Nanobody recognition of a bacterial sulfoacetaldehyde reductase

The target was a bacterial NADPH-dependent sulfoacetaldehyde reductase, and the binder was a nanobody. All structures and binding effects described here were predicted by computation, and none was measured. Residues are numbered sequentially along each chain, without an antibody numbering scheme.

Target sequence: MNKPLVVITGASSGIGEAVARAMSQLGHPLLLLARRVERLEALDLPDALCRRVDVTDRDTLKLALEEAESRYGDTDCLINNAGLMQLGRADEQDPAEWDAMVDVNIKGVLNGIYAVARQMKARKGGTIINISSVAGIKGFPNHMAYCGTKFAVHGLSETLREELADDSVRVVTIAPGAVETELLSHTTSSEIKDGYEQWKDGMGGVITAEDIARCISFVYQQPQNVCIRELVVTATRQTA

Starting nanobody: EVQLVESGGGLVQAGGSLRLSCVASGITVEDEAIAWYRQPPGNERDWVATIYKGKPYYADSVKGRFTVSRDNAKNTLYLQMNSLEPEDTATYYCWDLFDEIWGQGTLVTVSS

The site on the target centred on D94 and the helix following it, which presented P95, A96, E97, D99, A100 and D103. Around this acidic stretch lay a basic patch of R35, R36 and R39, a loop from L84 to Q86, and another from S185 to T188.

The starting nanobody met the acidic stretch with framework W47 and with T50, Y52, K53 and Y57 of CDR2. Its CDR1 residues D31 and E32 engaged target R35, its CDR3 reached both loops, and its Y37, W95 and W102 gathered around target T188.

The first candidate, L97Y in CDR3, was expected to be a weaker binder than the starting design. Leucine had rested against target L84, Q86, E97 and A100. Tyrosine formed hydrogen bonds to target D94 and E97 and touched T188, but gave up L84, Q86 and A100. The polar gains apparently did not repay the lost packing, and the starting design remained the current lead.

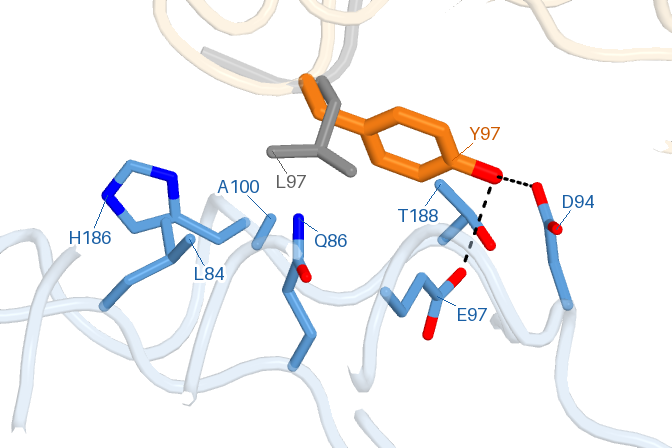
L97Y is shown near target L84, Q86, D94 and E97, with the old side chain gray, the new one orange and target residues blue. The close-ups each come from a single predicted structure, whose polar contacts are dashed; the text follows the consensus of the predictions, so the two can differ.

A33S, in CDR1, was predicted to be helpful and entered the current lead. Neither alanine nor serine made a lasting contact with the target. Elsewhere, binder L97 exchanged its backbone hydrogen bond to target H186 for packing against that residue, but the contacts offered no clear reason for the gain.

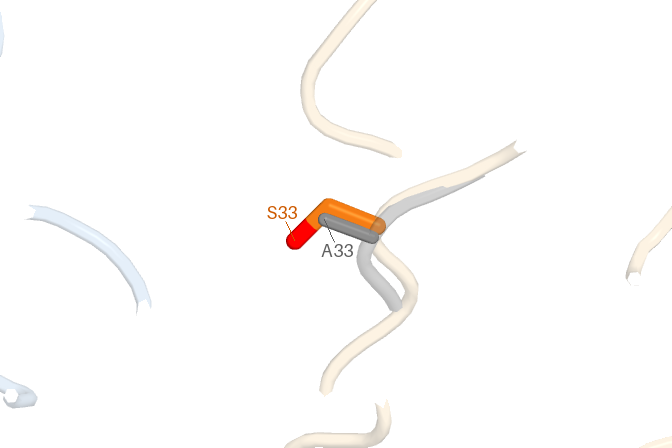
A33S is shown with no target residue close enough to draw.

With D99E in the binder's CDR3, the modelled interface improved. Aspartate had only grazed target R36, whereas glutamate lay against it and formed salt bridges with R36 and R39. The extra methylene probably brought the same negative charge within reach of the basic patch. The current lead now carried A33S/D99E.

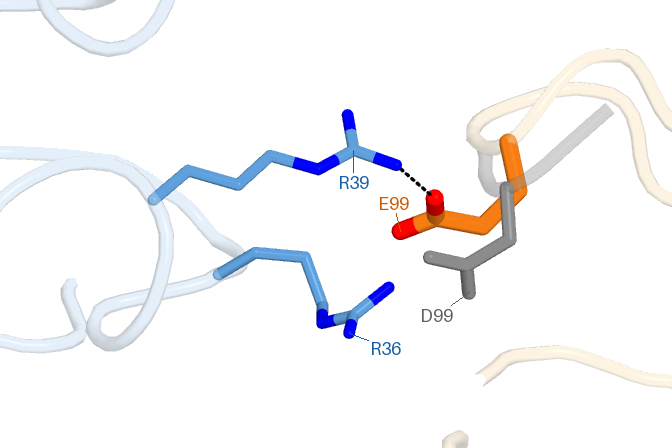
D99E is shown with target R36 and R39.

T50V, in CDR2, was predicted to be very harmful and was dropped. Valine kept threonine's contact with target A96 but lost the hydrogen bond to D94, and binder E99 lost its salt bridge to target R39. Since valine resembles threonine in shape, the result suggested that a hydroxyl suited the neighbouring carboxylate far better than a methyl group did.

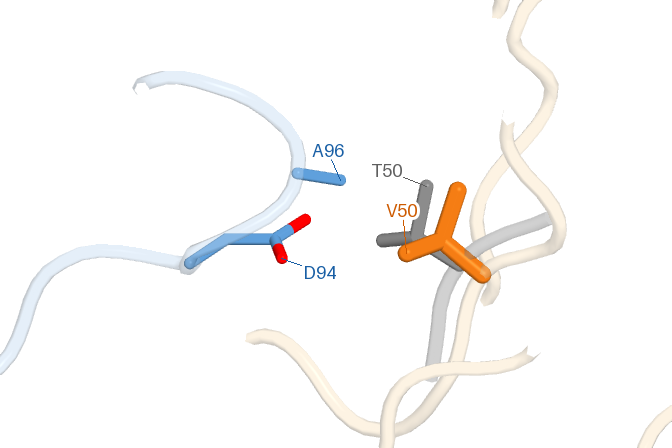
T50V is shown with target D94 and A96.

The L97P candidate was expected to bind more weakly than the current lead. Proline still touched target Q86 but no longer reached L84, and the bridge from binder E99 to target R39 disappeared. As with tyrosine, losing the hydrophobic contact with target L84 was a plausible cost, and leucine stayed.

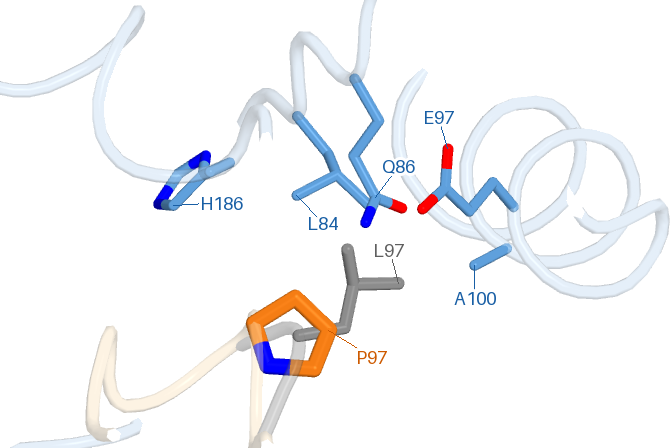
L97P is shown with target L84, Q86, E97, A100 and H186.

After Y57P in CDR2, the modelled interface deteriorated sharply. Tyrosine had lain across target P95, A96 and D99 while hydrogen bonding to that aspartate. Proline could not be placed reliably, so its contacts were uncertain. It lacks both the aromatic ring and the hydroxyl, and may also have strained the backbone. The edit was discarded.

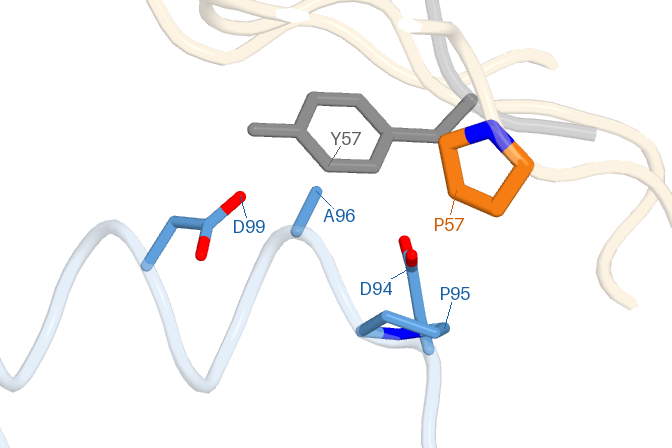
Y57P is shown with target D94, P95, A96 and D99.

T50N was expected to give a much weaker binder and was not kept. Like threonine, asparagine hydrogen bonded to target D94 and touched A96. Binder E44 came close to target E191, a possible repulsion, but the local contacts did not explain so large a loss. Taken with valine, this suggested that the position needed threonine's compact, branched shape as well as its hydrogen bond.

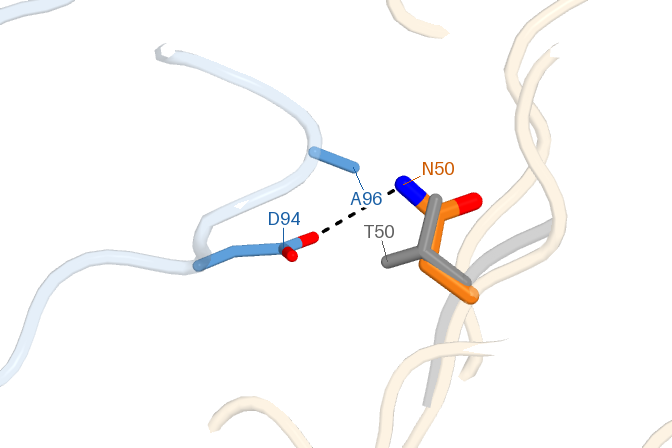
T50N is shown with target D94 and A96.

Y57A was predicted to be very harmful, leaving the current lead unchanged. Alanine reached only target P95, giving up the packing on A96 and D99 and the hydrogen bond to the latter. Binder Y52 picked up target A96, but links to target R35, R39 and H186 were lost elsewhere. A methyl group seemed too small to cover this face of the helix.

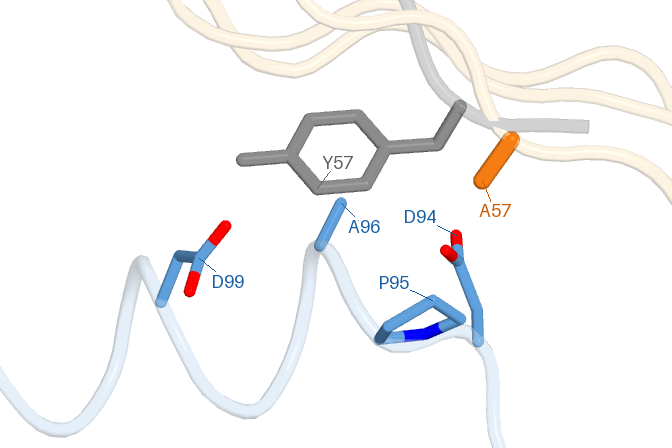
Y57A is shown with target D94, P95, A96 and D99.

The modelled interface deteriorated greatly with Y52H, another CDR2 edit. Histidine preserved the hydrogen bond to target D103 and the contact with A100, yet no longer packed against D99 or D103. The salt bridge to target R39 also went. Tyrosine was retained, its larger ring apparently contributing coverage that a hydrogen bond could not replace.

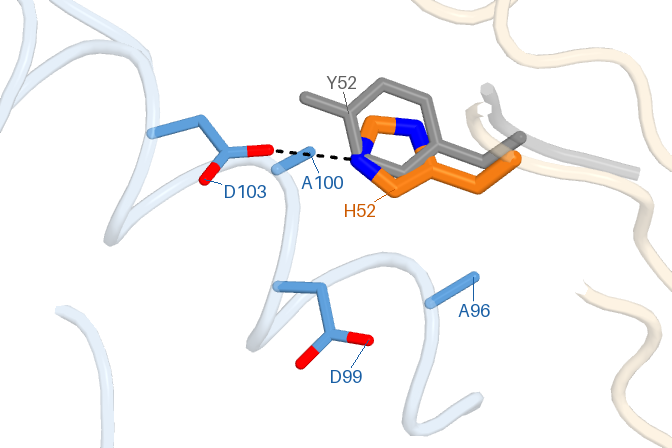
Y52H is shown with target A96, D99, A100 and D103.

The Y57L candidate was expected to be a far weaker binder and was set aside. Leucine covered target P95 and A96, as tyrosine had, but neither touched nor hydrogen bonded to target D99. The bridge to target R39 was again absent. Hydrophobic contact at the start of the helix therefore seemed insufficient by itself.

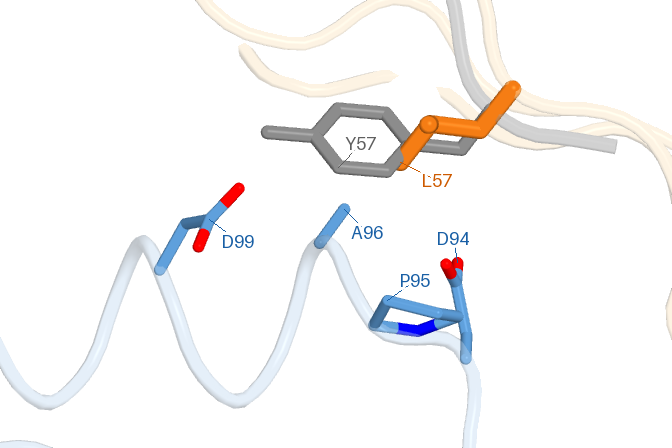
Y57L is shown with target D94, P95, A96 and D99.

L97Y, now tried on the A33S/D99E background, was again predicted to be harmful and was rejected. Tyrosine traded packing against target L84 and Q86 for hydrogen bonds to D94 and E97 and contact with E97. Among other shifts, binder K55 gained a salt bridge to target D99 while binder E99 lost its bridge to R39. Added polar contacts once more seemed a poor exchange for leucine's fit.

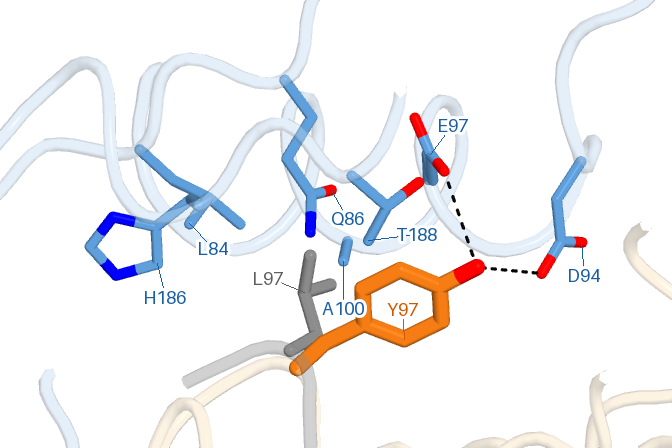
L97Y is shown with target L84, Q86, D94 and E97.

With Y57S the modelled interface deteriorated, though less severely than with proline, alanine or leucine. Serine kept target P95 but lost A96 and D99, and binder E99 lost its bridge to target R36. A new hydrogen bond from serine to target D94 may have softened the loss. Tyrosine remained in the current lead.

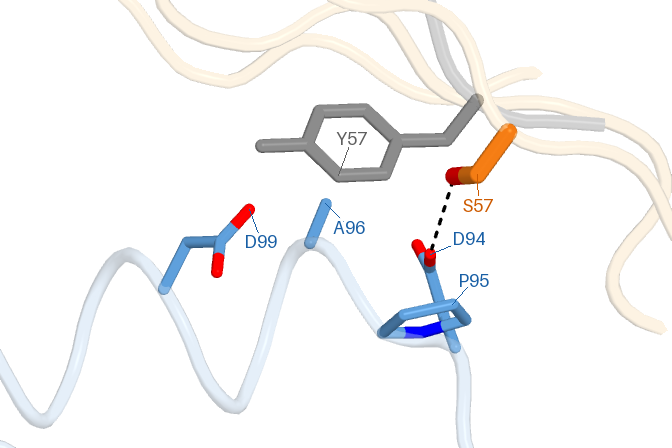
Y57S is shown with target D94, P95, A96 and D99.

E100R, in CDR3, was expected to give a stronger binder. Glutamate had touched target H186 while sitting near the like charge of E182. Arginine instead lay against target S185 and hydrogen bonded to Q86 and to the backbones of M85 and S185. The edit probably both relieved a repulsion and supplied hydrogen bond donors able to span the two loops. Although some packing on target H186 and R36 was lost, the current lead became A33S/D99E/E100R.

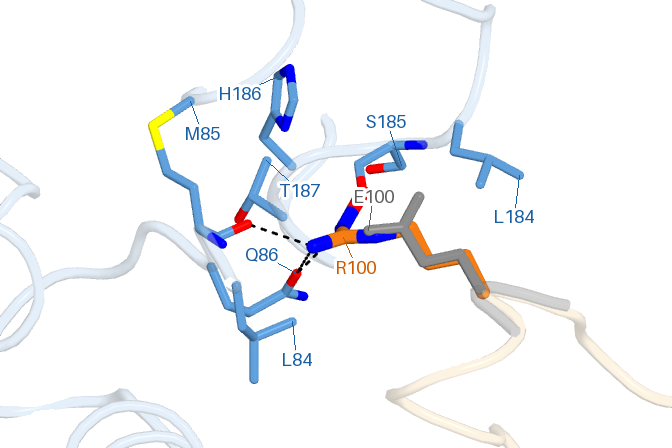
E100R is shown with target M85, Q86, S185 and H186.

W95T, also in CDR3, was predicted to be very harmful and was not carried forward. Tryptophan had pressed against target T188, whereas threonine found no stable partner. Binder Y37 also lost its hydrogen bond to T188, and binder L97 left target L84. New contacts, including a salt bridge from binder R100 to target E97, did not compensate. The bulky indole may have helped position its neighbours.

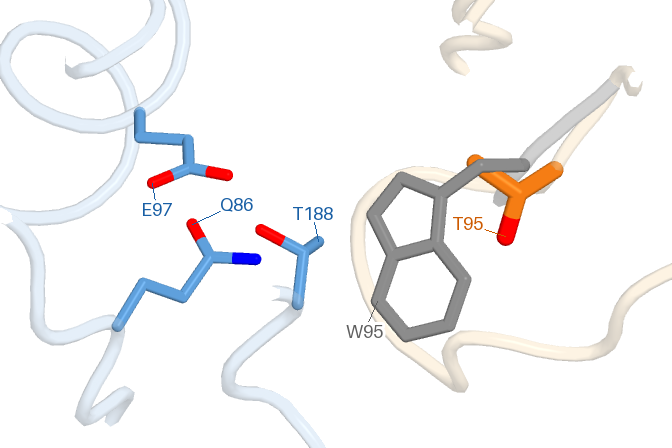
W95T is shown with target Q86, E97 and T188.

With R100I, the modelled interface deteriorated sharply, so arginine stayed. Isoleucine lay against target S185 and H186, but its side chain could not hydrogen bond to M85, Q86 or S185. Because isoleucine also avoids repulsion from target E182, arginine's advantage probably rested on its polar interactions as well as on removal of the negative charge.

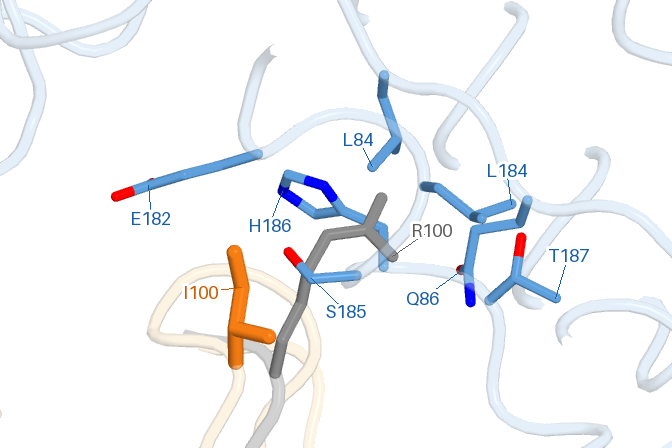
R100I is shown with target Q86, E182, S185 and H186.

The best design overall carried A33S/D99E/E100R. It was expected to be a much stronger binder than the starting nanobody, and its interface was modelled with confidence.

Final nanobody: EVQLVESGGGLVQAGGSLRLSCVASGITVEDESIAWYRQPPGNERDWVATIYKGKPYYADSVKGRFTVSRDNAKNTLYLQMNSLEPEDTATYYCWDLFERIWGQGTLVTVSS

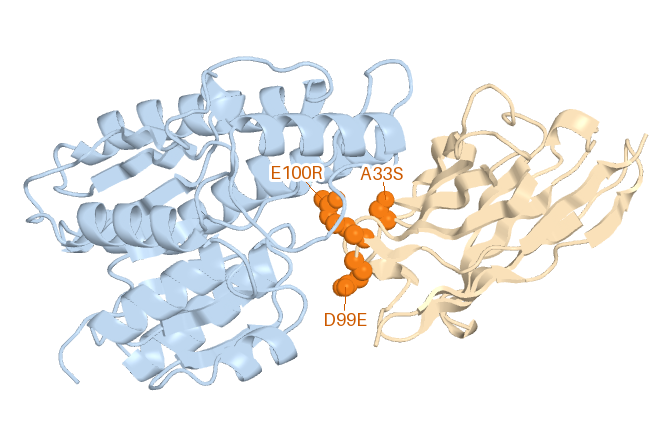
The final complex is shown with the target pale blue, the binder pale orange and the side chains of A33S/D99E/E100R as orange spheres.

Along the target's acidic stretch, the predictions favored side chains that combined close packing with a hydrogen bond: binder T50 for target D94 and A96, binder Y52 for D103, and binder Y57 for P95, A96 and D99. In the binder's CDR3 they favored bulky W95 against target T188, hydrophobic L97 against target L84 and Q86, a glutamate at 99 long enough to reach target R36, and an arginine at 100 to bond with both loops. Serine was preferred to alanine at binder position 33, for no evident reason. The predictions disfavored shrinking the binder's aromatic residues at 52, 57 and 95, replacing T50 with a residue that copied only its shape or only its hydrogen bond, putting tyrosine or proline at 97, and placing glutamate or isoleucine at 100.